Mutating a nanobody against SecB

The nanobody (VHH) covered a surface made mostly of β-strands, with adjoining loops, on the preprotein translocase subunit SecB from Chrysiogenaceae. Small hydrophobic side chains lay among charged and polar ones across this surface.

Target sequence: MSVAGGVNLLGTMLEGVHYRTRPRYALKDVKGQQDMQMNVNTKHVRLDDEKYKVSLVTGLVFSDEKTAPFVMEVVLSGVFALKGDYDDEDREIILSVNCPSILFPYAREIVANLSMRSEYGAITLPSVNFMEIYQRKKSQGDTPAPESPAEGASQ

Starting nanobody: QVQLVESGGGLVQAGGSLRLSCAASGRTEDLFAMGWFRQAQGKEREFVATILLLTGDTYYTNSVKGRFTISRDDATNTVYLQMNSLKPEDTAIYYCAAASQPNYNKIRSPSGYAYWGQGTQVTVSS

The predicted pose of the binder on its target:
Amino acid sequence: MSVAGGVNLLGTMLEGVHYRTRPRYALKDVKGQQDMQMNVNTKHVRLDDEKYKVSLVTGLVFSDEKTAPFVMEVVLSGVFALKGDYDDEDREIILSVNCPSILFPYAREIVANLSMRSEYGAITLPSVNFMEIYQRKKSQGDTPAPESPAEGASQ
Amino acid sequence: QVQLVESGGGLVQAGGSLRLSCAASGRTEDLFAMGWFRQAQGKEREFVATILLLTGDTYYTNSVKGRFTISRDDATNTVYLQMNSLKPEDTAIYYCAAASQPNYNKIRSPSGYAYWGQGTQVTVSS
Repeated sequence: MSVAGGVNLLGTMLEGVHYRTRPRYALKDVKGQQDMQMNVNTKHVRLDDEKYKVSLVTGLVFSDEKTAPFVMEVVLSGVFALKGDYDDEDREIILSVNCPSILFPYAREIVANLSMRSEYGAITLPSVNFMEIYQRKKSQGDTPAPESPAEGASQ
Repeated sequence: QVQLVESGGGLVQAGGSLRLSCAASGRTEDLFAMGWFRQAQGKEREFVATILLLTGDTYYTNSVKGRFTISRDDATNTVYLQMNSLKPEDTAIYYCAAASQPNYNKIRSPSGYAYWGQGTQVTVSS
């Protein structure tokens, strides 16, 4: 979904990075093939009438956690201004799909930059379908929000 | 690679409180999450609470919200579970668990955690 002139990224914030490698020689006795997959999580919180903070957490997951060659987790947030008269459903899609899609190229570059000097070489994150992630989270449900205002208690 | 040691379990009257501790040692710098699961007699291991170590985000199963609080001492790689207003149905073996990979889809599942403690018994009498 594209909302022309209605969704503006005002700035990004790198809020956290967890990156630690194991030397290749420590893994020489590991048998089997290590598959790596990207895992993402998103959340958002309203800052004022127009502005929202959207957070994109990107992590790398290996098929055998105990023999993983490295750990990688990047927490990247953006402040977005949503101008326009959106109903709640459309706003939720914008915040859960469009905004993370705008942030993701920044996360891809951060991961590539961090990894390019490692023993394991540069990592370019694959494409992500944030609509599919949104729909999966929606079908799985989540803990009900508290009665008092909660800071974007979606999962 | 990571060892987890629980302490603080015991026998307590309904309405009472206990504080569980879980100390992590070994390759703790790689940890993504630490949390608690419990297993009552004859039941499957169920999720209780988890804290994500980079973000500080916490997750709880519905039956413990408002009664249990998970927290972390950054300096010692120790995670605590403060259990208040205990009920007989909270009786179980409580296991500390840790994960070193950011598998967000499995935060509430035992399969998301590669490291486990030996467990500590919590018994709540009526």

All structures and outcomes here were computed, and none was confirmed by experiment. Residues are numbered sequentially along each chain, without an antibody numbering scheme. Every mutation was in the binder, and the starting design was the first lead.

1. F32L+L52R+L54Q was assessed for binding to the target and was predicted to bind more strongly than the starting design. In CDR2, Leu52 had made no steady contact, whereas Arg52 formed a salt bridge with target Glu73. Leu54 had rested against target Gly16, Val17, Glu73 and Val75. Gln54 hydrogen-bonded to the backbone of Val17 and to both the backbone and side chain of Glu73. In CDR1, Leu32 kept the contact of Phe32 with target Glu73 and added His18 and Val71. Giving the acidic Glu73 polar partners probably helped, although binder Tyr104 lost its own hydrogen bond to it and no mutation could be credited alone. All three were carried forward in the current lead.

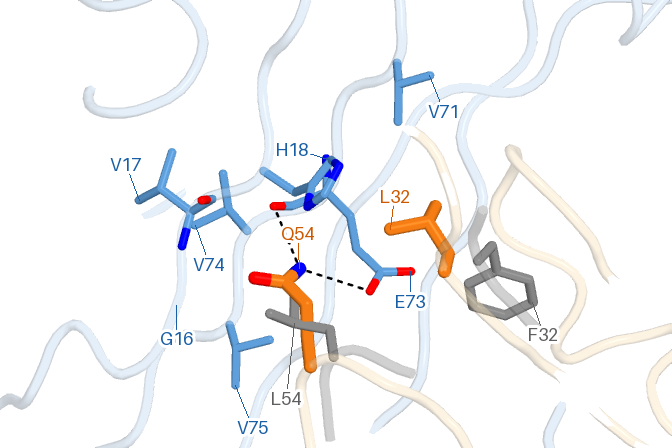
L54Q and F32L, with old side chains in gray, new ones in orange, and target residues including Val17, His18 and Glu73 in blue. Each close-up shows one of several predicted models, with close polar atoms joined by dashes; only those that persist from model to model count as bonds in the text.

2. R27S+Y59V+I107L versus the current lead: the variant bound more weakly in the prediction. Ser27 in CDR1 removed a positive charge that had sat near target Arg22. Val59 lost the marginal contact of Tyr59 with target Asn41, and position 107 had no steady partner either way. Elsewhere, binder Arg52 lost its salt bridge to target Glu73, and binder Gln54 its bond to that residue's backbone. These losses may have outweighed any relief from charge repulsion.

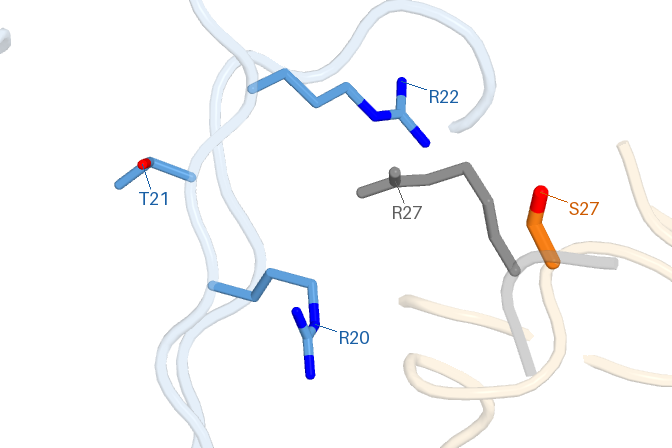
R27S beside target Arg20, Thr21 and Arg22.

3. As a result of T58I, predicted affinity held about level. Neither threonine nor isoleucine at this CDR2 position made steady contact with the target, which fit the lack of effect. The mutation was not kept.

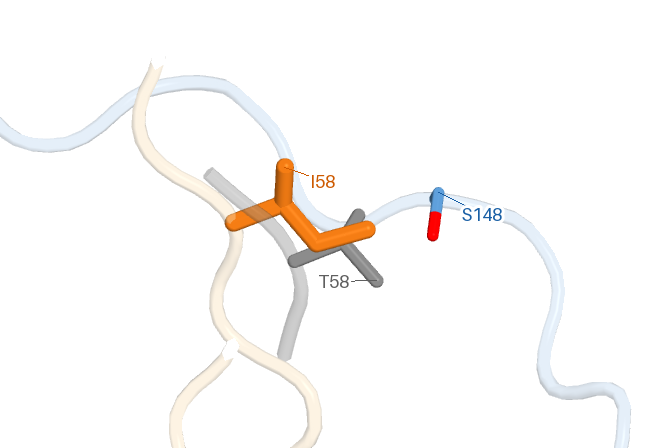
T58I with target Ser148.

4. T58I+A99P on the target: a probable wash, by the prediction. Ile58 only grazed target Pro146, and Pro99 in CDR3 lost the faint contact of Ala99 with target Glu65. The nanobody shifted, so that its Arg108 gained a salt bridge to target Asp142 while its Asp30 and Leu32 left target Val71. Gains and losses may have cancelled, and the current lead stayed.

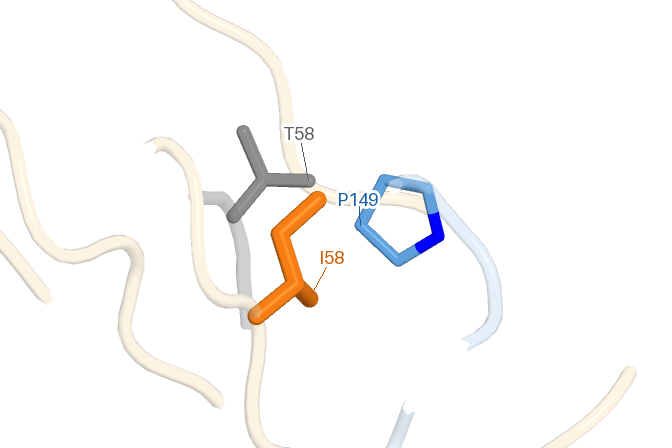
T58I with target Pro149.

5. D30Y+Y59R+S100N against the current lead: computed to be far worse. Asp30 in CDR1 had formed salt bridges with target Arg20 and Arg22. Tyr30 lay against both and bonded to the backbone of target Thr21, but offered no countercharge. Asn100 in CDR3 bonded to the backbone of target Glu65 in place of the bonds Ser100 had made with that residue, Arg59 found no steady partner, and the binder moved. Losing the acid beside two arginines was a plausible cause, though it was not isolated.

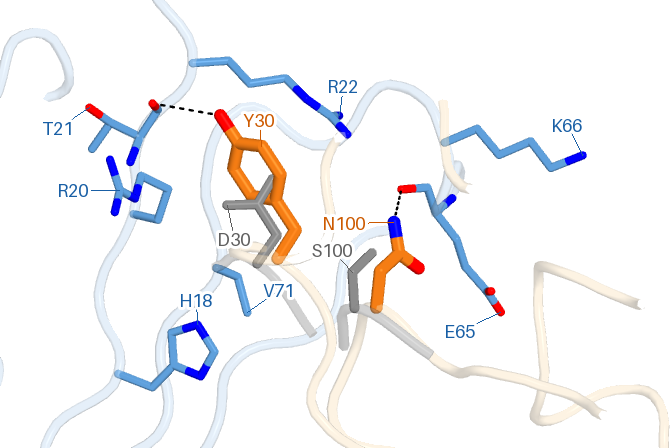
D30Y and S100N with target residues including Arg20, Thr21, Arg22 and Glu65.

6. S100Y+N105L+I107L, assessed next, was predicted to bind less strongly than the current lead. All three mutations lay in CDR3. Tyr100 reached target Val71 and kept a backbone hydrogen bond to target Glu65, but lost the bond made by the serine side chain. Leu105 gave up the hydrogen bond from Asn105 to target Asn39, and Leu107 made no steady contact. Either lost bond, or the accompanying shift in pose, could have been responsible.

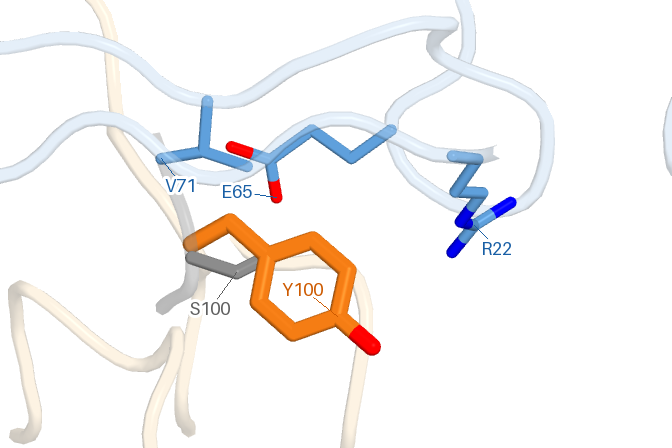
S100Y with target Arg22, Glu65 and Val71.

7. Q54R+A99N versus the current lead: modelled binding was far weaker. Gln54 had hydrogen-bonded to target Val17 and Glu73, whereas Arg54 engaged only target His18. Asn99, like the alanine, just brushed target Glu65. Binder Leu32 also came away from target His18 and Val71. A glutamine amide can both donate and accept hydrogen bonds, while the longer arginine side chain only donates, so it probably fit this stretch of backbone poorly.

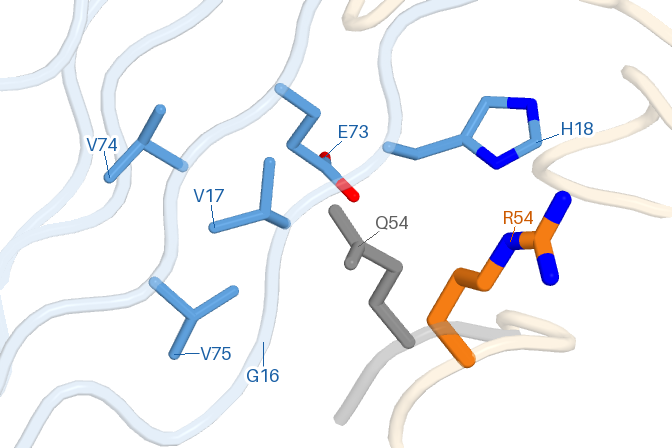
Q54R with target residues including Val17, His18 and Glu73.

8. With L32N+S100N, expected affinity decreased sharply. Leu32 had nestled against target His18, Val71 and Glu73, and Ser100 had hydrogen-bonded to target Glu65. The variant could not be placed reliably on the target, so its new contacts were unknown. A polar asparagine may have suited the leucine's site badly, but S100N had also been present in variant 5 and remained a suspect.

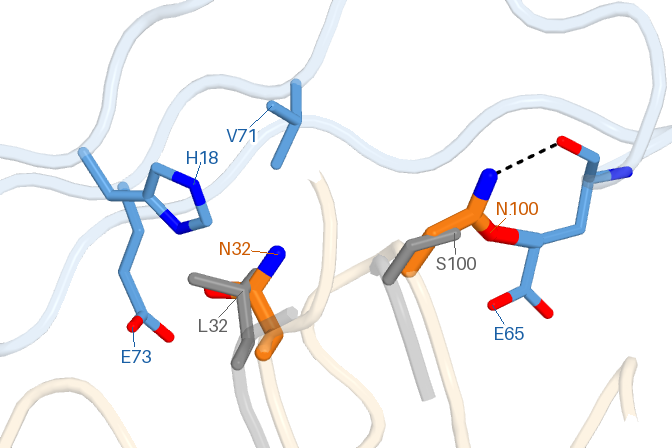
S100N and L32N with target His18, Glu65, Val71 and Glu73.

9. N103L on the target: a probable severe impairment of predicted binding. Asn103 in CDR3 had no steady target contact in the current lead, and the leucine variant yielded no trustworthy bound structure. The contacts did not explain this result. One possibility was that the loop needed a polar residue here to hold its shape.

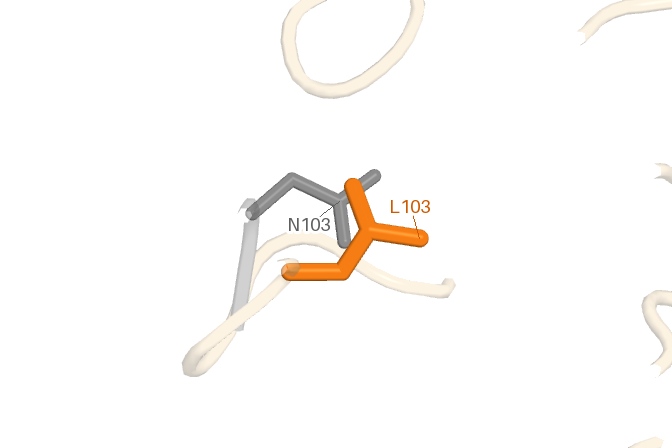
N103L, with no target residue near enough to be drawn.

10. D30S+T55G against the current lead: predicted to be far worse. Ser30 only skimmed the target, losing the salt bridges from Asp30 to target Arg20 and Arg22. Gly55 in CDR2 had no side chain to replace the contact of Thr55 with target Val75. As the binder shifted, its Gln54 also lost hold of Val75 and of the Glu73 backbone. The result echoed variant 5 in pointing to the charge at position 30, although the loosened CDR2 could have mattered as much.

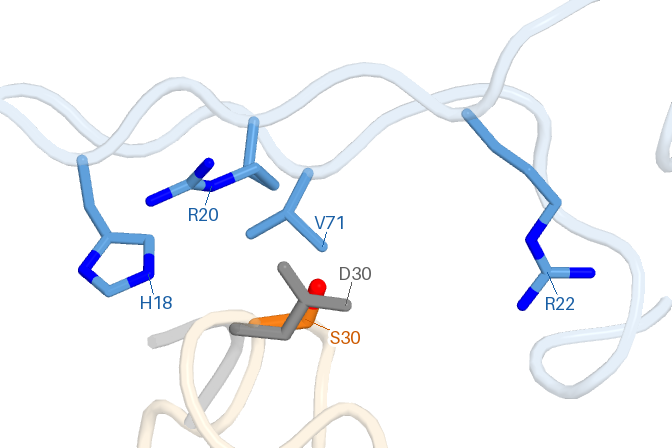
D30S with target His18, Arg20, Arg22 and Val71.

11. When L32W+Y59H was assessed, its computed binding was weaker than that of the current lead. Trp32 met the same target residues as the leucine had (His18, Val71 and Glu73), and His59 lost a slight contact with target Asn41. The pose changed, separating binder Asp30 from target Val71 and breaking the bond from binder Gln54 to the target Val17 backbone. The bulky indole may have displaced its neighbours without gaining a new partner.

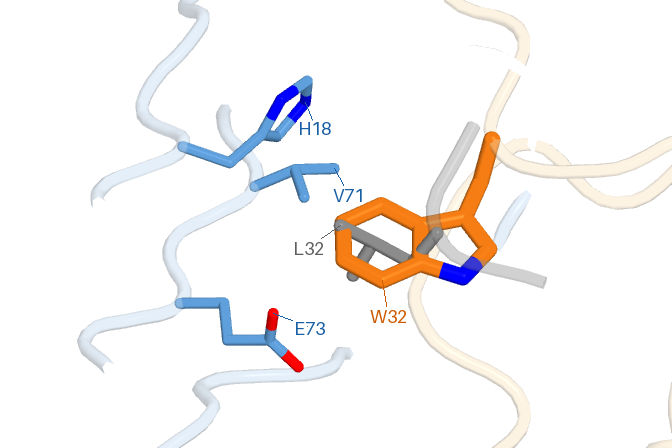
L32W with target His18, Val71 and Glu73.

12. L53F+A99P versus the current lead: the variant was predicted to bind tighter. Neither Leu53 nor Phe53 in CDR2 contacted the target steadily, and Pro99 dropped a faint contact with target Glu65. The nanobody resettled, with its Asp30 hydrogen-bonding to target His18 and lying against His18 and Arg20, and its Arg27 no longer near the like charge of target Arg22. The benefit therefore seemed indirect, perhaps arising from loop shape. A99P had brought no gain alongside T58I, which hinted at Phe53 or the combination. This variant became the current lead.

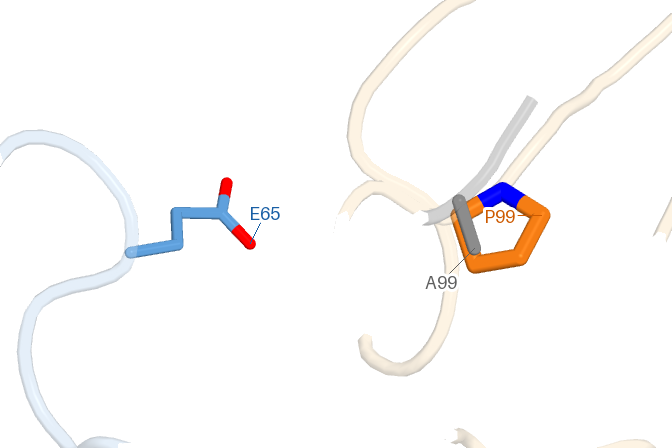
A99P with target Glu65.

13. When T58I was made in the new lead, predicted affinity again held. The pose moved, but position 58 still had no steady partner, so the extra hydrophobic surface apparently went unused. Threonine was retained.

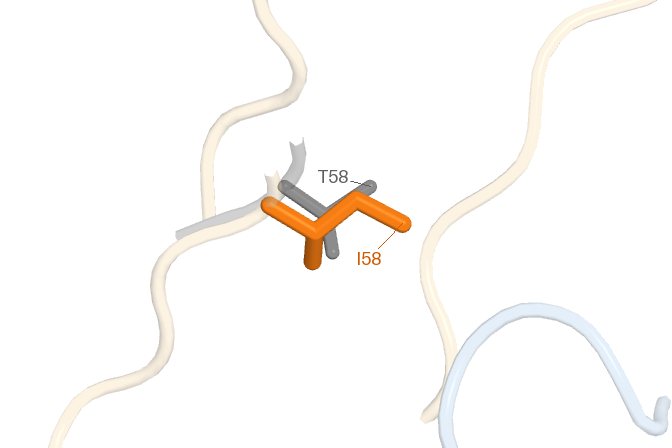
T58I, with no target residue within drawing range.

14. Q54L on the target: a probable large impairment, as modelled. Restoring the starting leucine preserved contact with target Gly16, Val17, Glu73 and Val75, but removed the hydrogen bonds to Val17 and Glu73. The binder shifted, and its Asp30 lost the newly gained contacts with target His18 and Arg20. This single mutation isolated the value of Gln54 in the current lead. It suggested that filling the site was not enough without satisfying its polar groups.

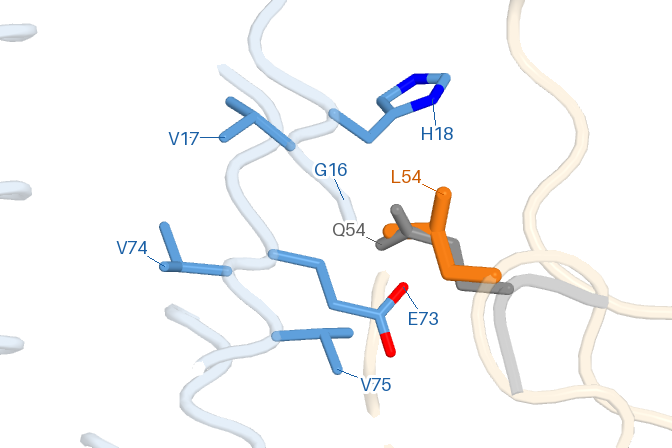
Q54L with target residues including Gly16, Val17, Glu73 and Val75.

15. N103Q against the current lead: computed to be about equivalent. Asn103 had lightly touched target Asn39, whereas Gln103 leaned on target Val61. In the altered pose, binder Tyr104 lost contacts with target Asn39 and Asn41, possibly offsetting that gain. Tolerance of another amide, unlike the leucine of variant 9, fit a preference for polarity here. The mutation was not adopted.

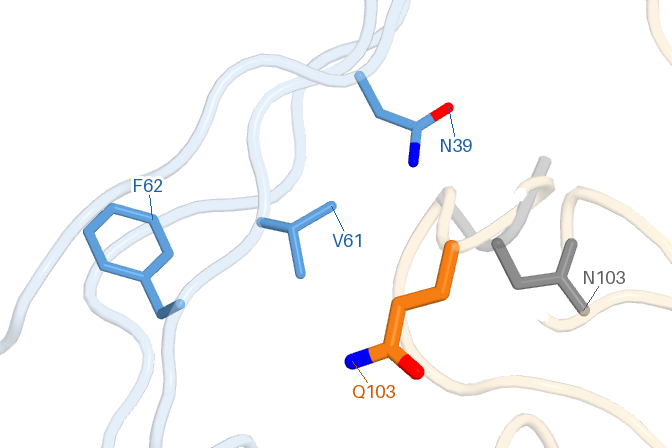
N103Q with target Asn39, Val61 and Phe62.

16. S100W was assessed and was predicted to bind more strongly than the current lead. Ser100 had hydrogen-bonded to target Glu65, whereas Trp100 spread across the target loop residues Phe62, Asp64, Glu65 and Ala68. The pose adjusted, bringing binder Pro102 against target Glu73 and letting binder Asn103 bond to target Asn39 and touch Val61. Broad packing by the indole probably outweighed the lost serine bond. The tyrosine of variant 6 had met only Glu65 in this loop and had come with other mutations. S100W was carried forward.

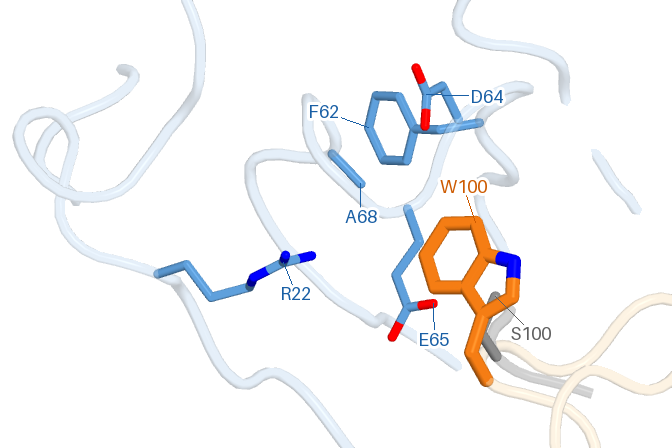
S100W with target residues including Phe62, Asp64, Glu65 and Ala68.

17. As a result of T55W+D57E+Y59M, modelled affinity decreased steeply. Thr55 had sat on target Val75, while Trp55 lay instead against target Asn41, Thr42, Lys43, Ser55 and Val57. Glu57 in the binder kept the negative charge of Asp57 but exchanged its salt bridge with target Lys43 for a hydrogen bond to Asn41. Met59 made no steady contact. The larger side chains at 55 and 57 may have pushed CDR2 out of position, since the pose moved and binder Gln54 left target Gly16.

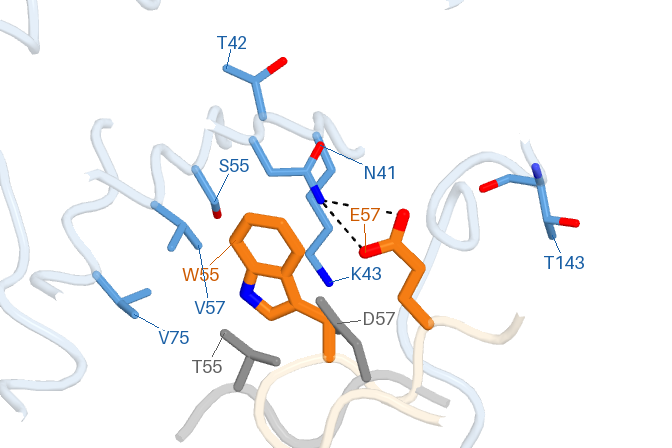
T55W and D57E with target residues including Asn41, Lys43 and Val75.

18. P102K+Y104H on the target: a probable major impairment of predicted binding. In CDR3, Pro102 had pressed against target Glu73, while Tyr104 had covered target Asn41 and Val57 and bonded through its backbone to target Asn39. No dependable pose emerged for the variant. Losing the rigid proline, the larger aromatic ring or both may have unsettled the loop.

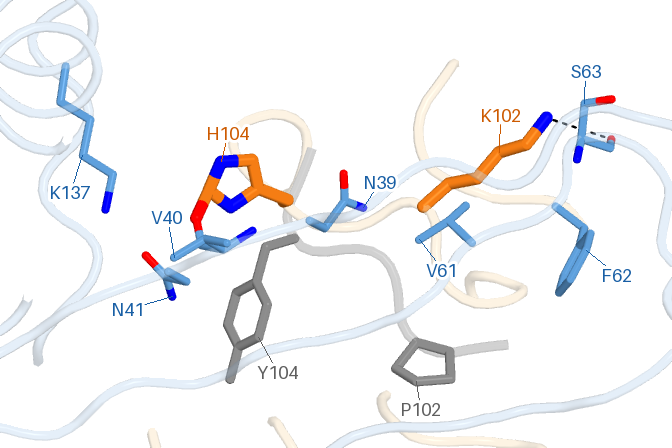
Y104H and P102K with target residues including Asn39, Asn41 and Val61.

The best design overall was variant 16, which carried F32L+L52R+L53F+L54Q+A99P+S100W. It was predicted to bind far better than the starting nanobody, and its interface was modelled with confidence.

Final sequence: QVQLVESGGGLVQAGGSLRLSCAASGRTEDLLAMGWFRQAQGKEREFVATIRFQTGDTYYTNSVKGRFTISRDDATNTVYLQMNSLKPEDTAIYYCAAPWQPNYNKIRSPSGYAYWGQGTQVTVSS

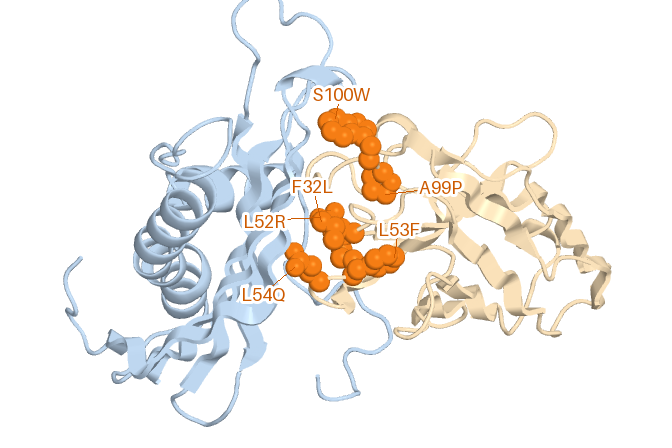
The whole final complex, with the target in pale blue, the binder in pale orange and the side chains that differ from the start as orange spheres.

The predictions favored a binder that matched the polar groups of the target strands and packed broadly on the adjoining loop. Single mutations gave the clearest support to glutamine at 54, hydrogen-bonding to target Val17 and Glu73, and to tryptophan at 100, covering target Phe62, Asp64, Glu65 and Ala68. They also favored an amide side chain at 103.

Combined mutations pointed less firmly to aspartate at 30 near target His18 and Arg20, leucine at 32 on His18, arginine at 52 opposite Glu73, threonine at 55 on Val75 and aspartate at 57 opposite Lys43. They also supported keeping binder Pro102 and Tyr104, along with the Phe53 and Pro99 pair, which made no steady contact.

The predictions disfavored leucine at 54 or 103. They also went against variants that removed the acid at 30, placed arginine at 54, or put tryptophan at 32 or 55, while isoleucine at 58 offered no gain.